The target is an anticodon-binding domain-containing protein from Actinomycetes.

Target sequence: MQLAVLPVSEEQGEAAEKLMRRALEHGVRVEVLGAGHGTLGARIRAARLVPYQAVIGEREAADGGDLAAVRLRDGRRPGAVPAAELVGRIADQVAARGTALWEGV

Starting minibinder sequence: NTMDNLNKYLSKEERKHLEASAKDTLAEAREEGKTPEQIRAFVISTGFEVVAAGASGADEEAIYNDVAAYVDDLIAQ

Structure prediction before any mutation:
Amino acid sequence: MQLAVLPVSEEQGEAAEKLMRRALEHGVRVEVLGAGHGTLGARIRAARLVPYQAVIGEREAADGGDLAAVRLRDGRRPGAVPAAELVGRIADQVAARGTALWEGV
Amino acid sequence: NTMDNLNKYLSKEERKHLEASAKDTLAEAREEGKTPEQIRAFVISTGFEVVAAGASGADEEAIYNDVAAYVDDLIAQ
């Protein structure tokens, strides 16, 4: 799995599903770890080995914001980025067969 | 009230999610028999990740320090 999508609460479930669909359309292996899977902290810990985590809270899902708060397995936090940019970067890295996170292959 | 120090990063609802995550993480670490130092590090690490998710672009060192203060108070309870 390359991307874990973490909606903060059930209220962000629709936004999380949208990001998952976009990732699937680009051949990215993705899973939504919804609010029913435990506290946000517990879900972050469960996904600690996943290369990319995308947290979607109130601010990220707000009107006109199709954002995800990105966290990398290596500890870097690029911050809130457009969902399309995140998916594009992961897809490009996969296509280039790179092991480097967030940077070139 | 060290949670109040986090108001500059988090809305009221976001603080509820932080509190739930920190308490759940603390209980898990104690049940697993981690040392006091391991417990503190584990709970702070989780709390930092929760706050940083909602506070993109904020000073991470300040977030860490404010989370650590909250966690120290939580553990002392």

All structures and binding outcomes described here are computed predictions about the interface, and none has been checked by experiment.

## Candidate 1

Changing binder Ala53 to Met and Ser56 to Pro is predicted to boost binding greatly over the starting design. In helix 3, Ala53 touches only target Val55, whereas the longer methionine also reaches the strand residues Ala69 and Arg71. In the following loop, Ser56 grazes target Gly79 and Ala80, while proline rests against Gly79. Binder Thr25, Glu49 and Val50 lose some packing. Better nonpolar coverage may explain the gain, though neither substitution is tested alone. Both are carried forward in the running best.

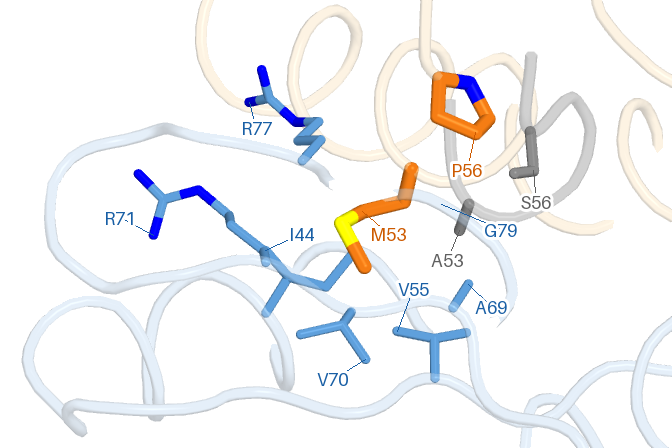
Binder Ala53 to Met and Ser56 to Pro, with old side chains in gray, new ones in orange and target residues, including Val55, Ala69, Arg71 and Gly79, in blue. These views use one predicted model apiece and draw its polar contacts as dashes; a bond that most other predictions lack is treated as absent in the text.

## Candidate 2

With binder Glu49 to Ser, the candidate underperforms the running best in silico by a wide margin. The helix 3 glutamate forms salt bridges with target Arg71 and Arg77, while the short, neutral serine only brushes target Ile44. These arginines appear to need an acidic partner within reach, and Glu49 stays.

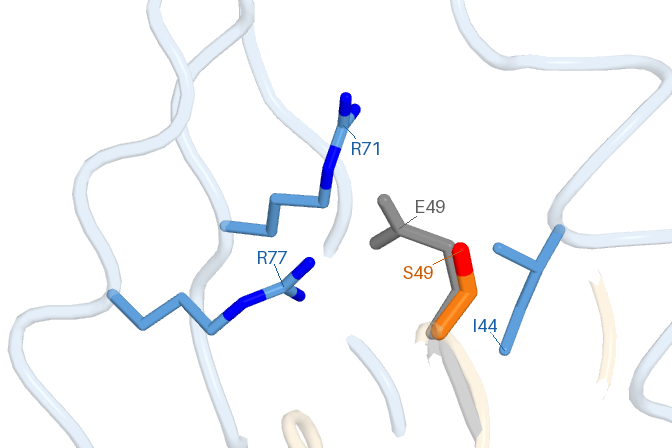
Binder Glu49 to Ser, with target Ile44, Arg71 and Arg77.

## Candidate 3

Thr25 to Ala, in binder helix 2, is expected to help. Threonine hydrogen-bonds to target Arg45 and alanine hardly meets that residue, so the contacts do not explain the gain. Alanine's stronger preference for helices is one possible reason. The substitution joins the running best.

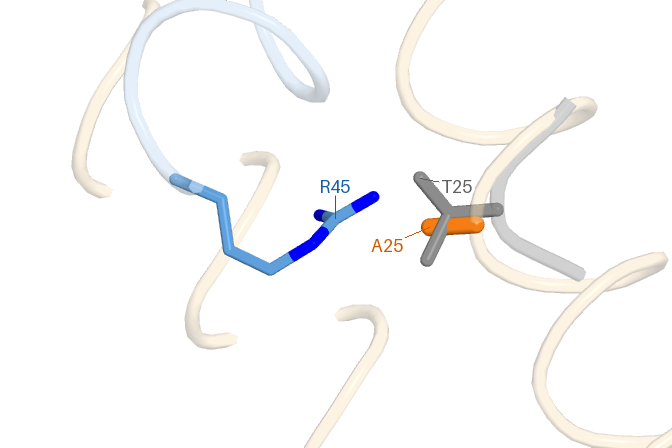
Binder Thr25 to Ala beside target Arg45.

## Candidate 4

Binder Glu28 to Val leaves predicted binding about the same. The helix 2 glutamate forms a salt bridge with target Arg45, whereas valine makes no lasting contact, and binder Asp24 also loses its hydrogen bond to target Thr39. These polar links seem dispensable, but the substitution is not kept.

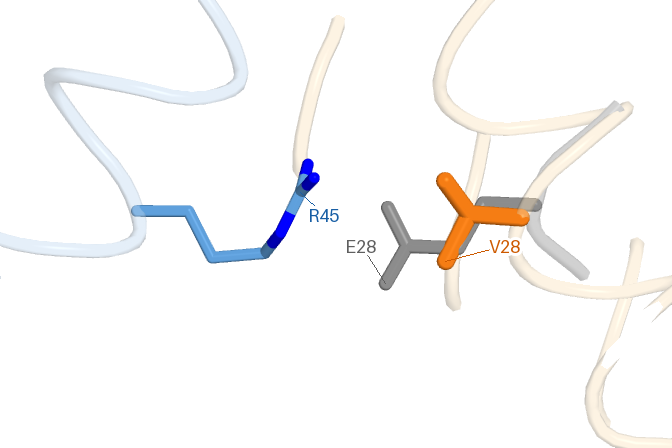
Binder Glu28 to Val, shown with target Arg45.

## Candidate 5

A binder combining Glu28 to Gly with Glu60 to Arg is far less likely to bind, by the model. In the running best, these glutamates pair with target Arg45 and Arg77, respectively. The candidate cannot be placed reliably on the target, so its new contacts are unknown. Glycine may loosen helix 2, and arginine in helix 4 may repel target Arg77, but the effects cannot be separated. Neither substitution is retained.

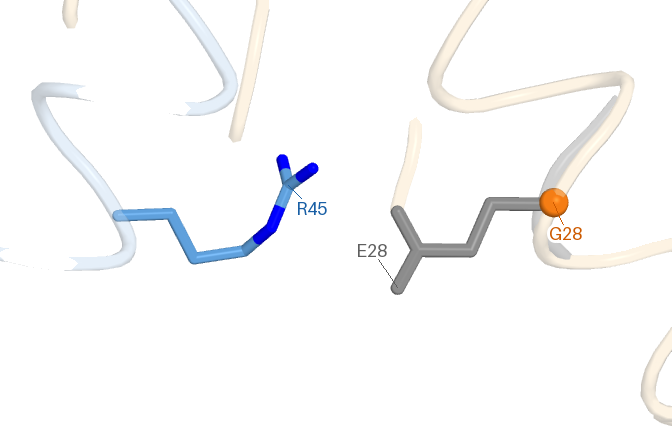
Binder Glu28 to Gly, laid onto the earlier design's pose, with target Arg45.

## Candidate 6

Together, binder Arg30 to Lys and Met53 to Leu perform on a par with the running best in silico. Neither side chain at position 30 engages the target consistently. Leucine preserves methionine's packing against target Val55, Ala69 and Arg71, though not Arg77, which suggests that another sizeable hydrophobic residue can serve here. The running best keeps Arg30 and Met53.

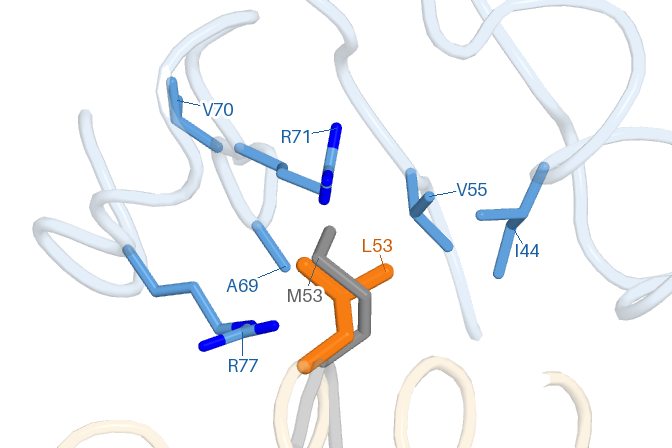
Binder Met53 to Leu among target residues including Val55, Ala69, Arg71 and Arg77.

## Candidate 7

Binder Met53 to Asp is predicted to impair binding severely. Aspartate still touches target Ala69 and forms a salt bridge with Arg71, to which binder Glu49 adds a backbone hydrogen bond. However, methionine's packing against target Val55, Arg71 and Arg77 disappears, as does that of binder Pro56 against target Gly79. The new polar links probably cannot repay the cost of putting a charge on a largely nonpolar patch. Met53 remains.

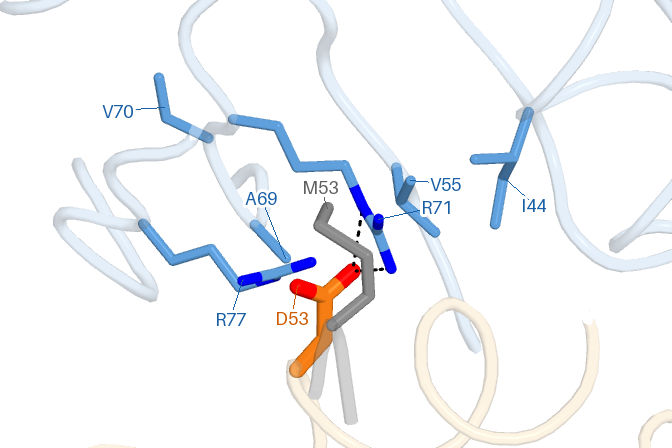
Binder Met53 to Asp, with target Val55, Ala69, Arg71, Arg77 and their neighbors.

## Candidate 8

The pairing of binder His17 to Gln and Phe42 to Tyr is expected to hurt. Glutamine keeps histidine's contact with target Val8 and adds Leu40, while tyrosine lies against target Arg45 as phenylalanine does. Binder Glu13 also gains packing with target Val8 and hydrogen bonds to Ser9 and Gln12. These added contacts do not account for the decline, which cannot be assigned to either substitution. Both are set aside.

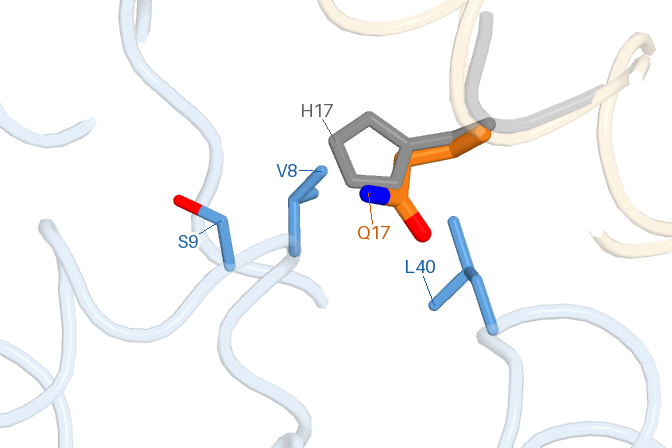
Binder His17 to Gln near target Val8, Ser9 and Leu40.

## Candidate 9

Changing binder Glu28 to Trp makes the design much less likely to bind, by the model. Glutamate pairs with target Arg45, but no dependable arrangement emerges for the tryptophan variant. Since valine gives up the same salt bridge without evident cost, the bulky ring is the likelier cause. Glu28 is kept.

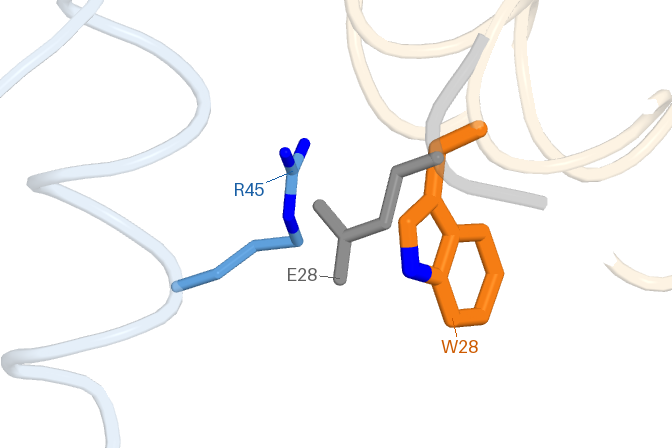
Binder Glu28 to Trp, drawn with target Arg45.

## Candidate 10

Binder Thr2 to Ser with Thr46 to Gln is predicted to diminish binding sharply. Position 2 has no persistent target contact in either form. In helix 3, Thr46 sits against target Gly41 and hydrogen-bonds to Arg45; glutamine bonds to and packs against Arg45 but loses Gly41. A compact side chain may fit this part of the target helix better, although the paired change leaves that unproven. Neither is adopted.

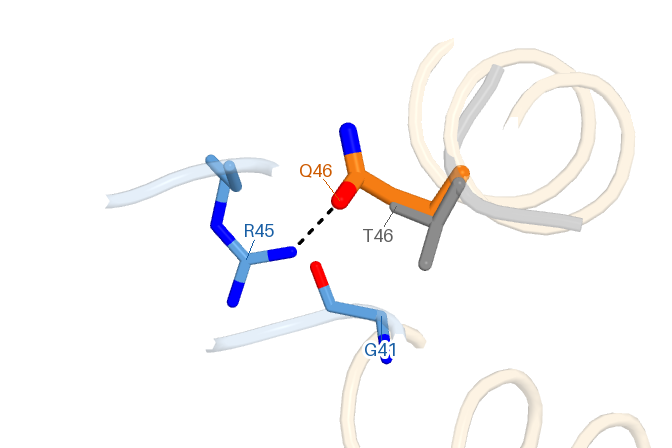
Binder Thr46 to Gln beside target Gly41 and Arg45.

## Candidate 11

With His17 to Met in helix 2, the binder greatly underperforms in silico. Methionine retains the contact with target Val8 and extends to Leu40. Binder Glu13 gains a hydrogen bond to target Ser9 but also comes close to target Glu11 and Glu58. Repulsion among these acids may contribute, though it would not explain the decline of the candidate carrying Gln17. Histidine may simply fit this site better, and it stays.

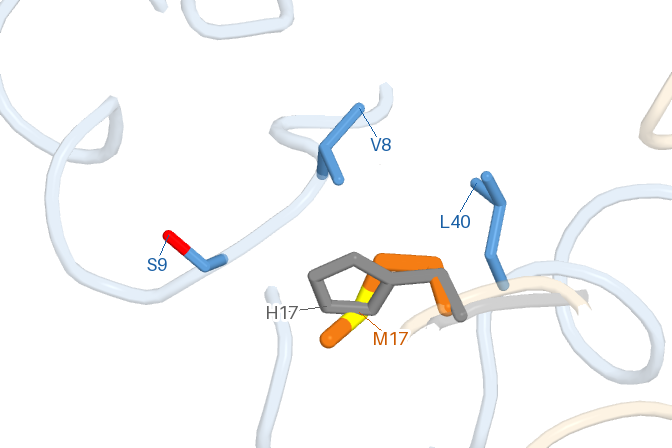
Binder His17 to Met, with target Val8, Ser9 and Leu40.

## Candidate 12

Ala52 to Trp, in binder helix 3, is expected to hurt considerably. Alanine rests against target Arg77, and tryptophan touches both Arg77 and Gly79, so the contacts alone offer no explanation. The large ring might crowd this target loop, where Arg77 also pairs with binder Glu49 and Glu60. The running best is unchanged.

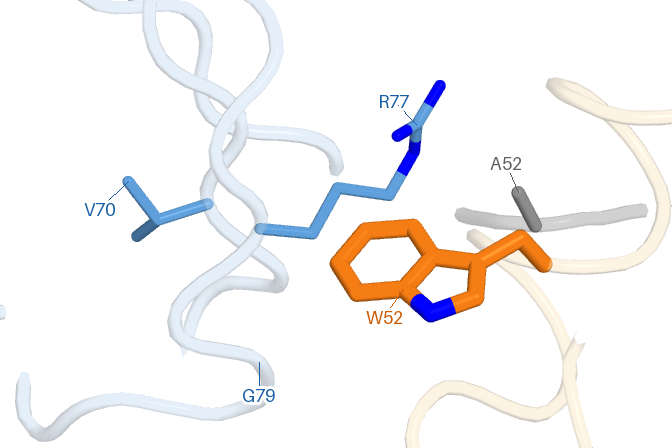
Binder Ala52 to Trp near target Val70, Arg77 and Gly79.

## Candidate 13

The binder substitution Phe42 to Asp is predicted to impair binding. The helix 3 phenylalanine lies against target Arg45, whereas aspartate holds no stable contact despite its complementary charge. Binder Asp24 gains a salt bridge to that arginine, but this apparently does not replace the broad surface an aromatic ring provides. Phe42 is retained.

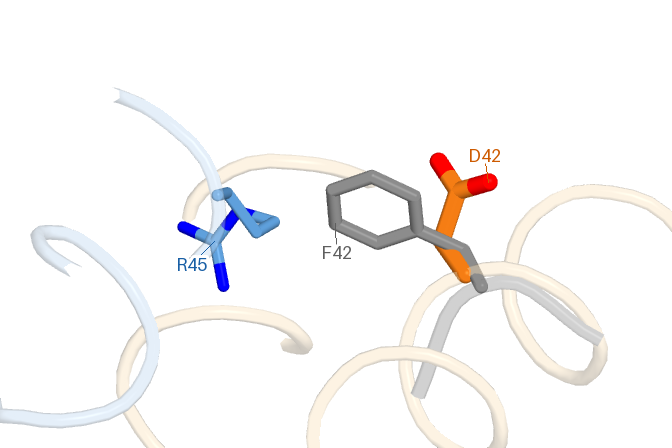
Binder Phe42 to Asp, shown with target Arg45.

## Candidate 14

Carrying binder Gly54 to Leu, this candidate outperforms the running best in silico. Glycine offers only a backbone hydrogen bond to target Arg59; leucine keeps it and adds packing against target Val8 and Leu40, probably filling a vacant hydrophobic space. Elsewhere, binder Met53 reaches target Ile44 and binder Tyr9 gains a backbone hydrogen bond to target Arg59, although binder Glu14 approaches the like-charged target Glu58. Leu54 is carried forward.

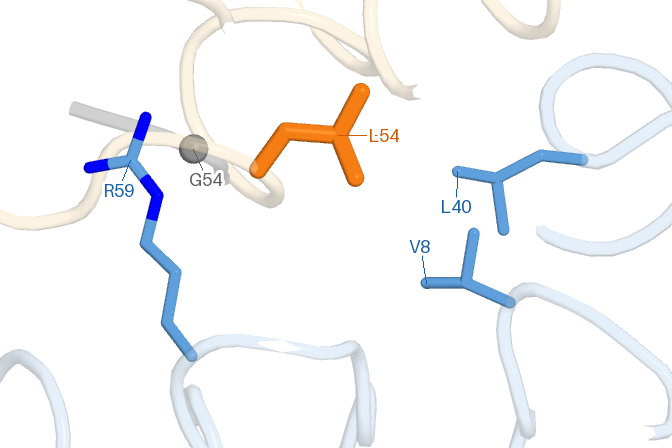
Binder Gly54 to Leu, with target Val8, Leu40 and Arg59.

## Candidate 15

When binder Ser21 to Glu accompanies Glu60 to Arg, binding is predicted to diminish greatly. In the running best, Ser21 hydrogen-bonds to the backbone of target Gly41, and Glu60 forms a salt bridge with target Arg77. The candidate's placement is too uncertain to give new contacts. Glutamate may be too long for the serine's site, and the charge reversal shared with candidate 5 is also suspect, but neither is isolated. Both are dropped.

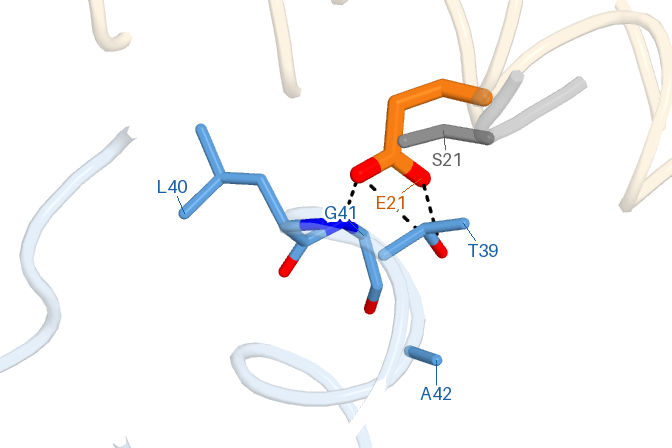
Binder Ser21 to Glu, with target Thr39, Leu40, Gly41 and Ala42.

## Candidate 16

After binder Glu28 to Ser, the design is about as likely to bind as the running best, by the model. Like valine, serine gives up the salt bridge to target Arg45 without forming a regular contact of its own, and binder Asp24 again loses its hydrogen bond to target Thr39. Position 28 thus seems not to require a charge. The running best still carries Glu28.

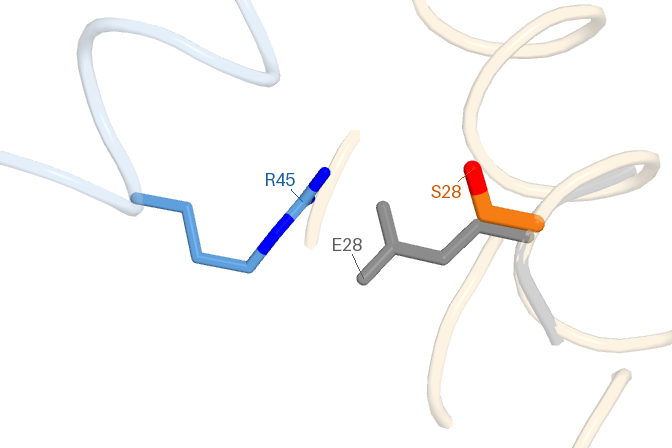
Binder Glu28 to Ser, drawn with target Arg45.

## Candidate 17

The combination of binder Glu13 to Lys and Ala52 to Tyr underperforms in silico. Glu13 only skims target Glu58, while lysine forms a salt bridge with target Glu11, and binder Glu14 is no longer close to target Glu58. Tyrosine keeps alanine's packing against target Arg77 and hydrogen-bonds to its backbone. Against these seemingly favorable changes, binder Met53 loses contact with target Arg77, and binder Pro56 with target Ala69. A ring at position 52 may disturb its neighbors, consistent with the tryptophan result, but lysine's share is unknown. Neither substitution is kept.

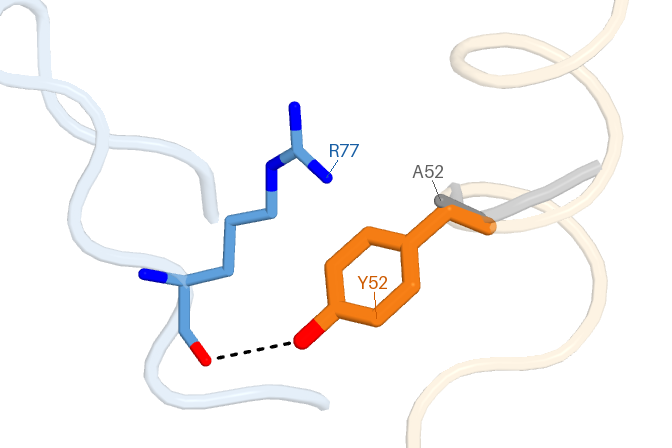
Binder Ala52 to Tyr beside target Arg77.

## Overall best design

The best design in the series is candidate 14, which carries Thr25 to Ala, Ala53 to Met, Gly54 to Leu and Ser56 to Pro. It far outperforms the starting design in silico, and its interface is predicted with confidence.

Final sequence: NTMDNLNKYLSKEERKHLEASAKDALAEAREEGKTPEQIRAFVISTGFEVVAMLAPGADEEAIYNDVAAYVDDLIAQ

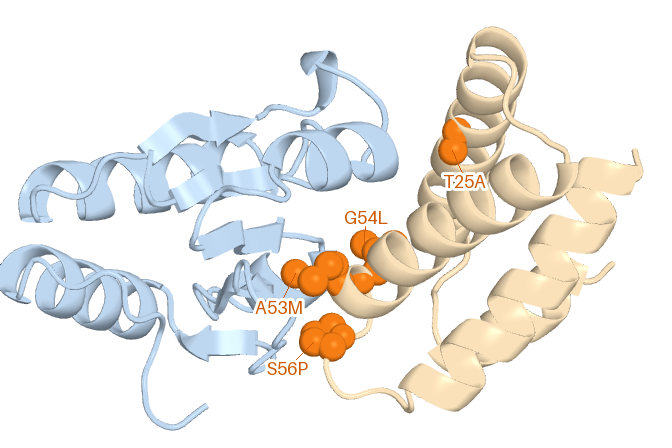
The whole final complex, with the target in pale blue, the binder in pale orange and side chains that differ from the start as orange spheres.

## What the predictions favor

The predictions favor sizeable hydrophobic side chains at the end of binder helix 3. Methionine at position 53, with leucine an apparent alternative, covers target Val55, Ala69 and Arg71, and leucine at 54 covers target Val8 and Leu40. Binder Pro56 extends this surface to target Gly79, though its separate value is untested. Beside this patch, target Arg71 and Arg77 favor an acid at binder position 49, and Arg77 possibly one at 60.

Around target Gly41 and Arg45, the preferred binder has phenylalanine rather than aspartate at 42 and alanine rather than threonine at 25. Paired substitutions suggest, less firmly, keeping the small hydroxyl residues Ser21 and Thr46. Binder His17 is best left against target Val8, while binder position 28 accepts glutamate, valine or serine.

The changes to avoid in the binder are aspartate at 53, loss of the acid at 49, methionine at 17, bulky aromatic rings at 28 or 52 and, tentatively, arginine at 60. Extra contacts alone do not ensure better predicted binding; they appear most useful when nonpolar side chains cover nonpolar target surface and leave the salt bridges to target Arg71 and Arg77 intact.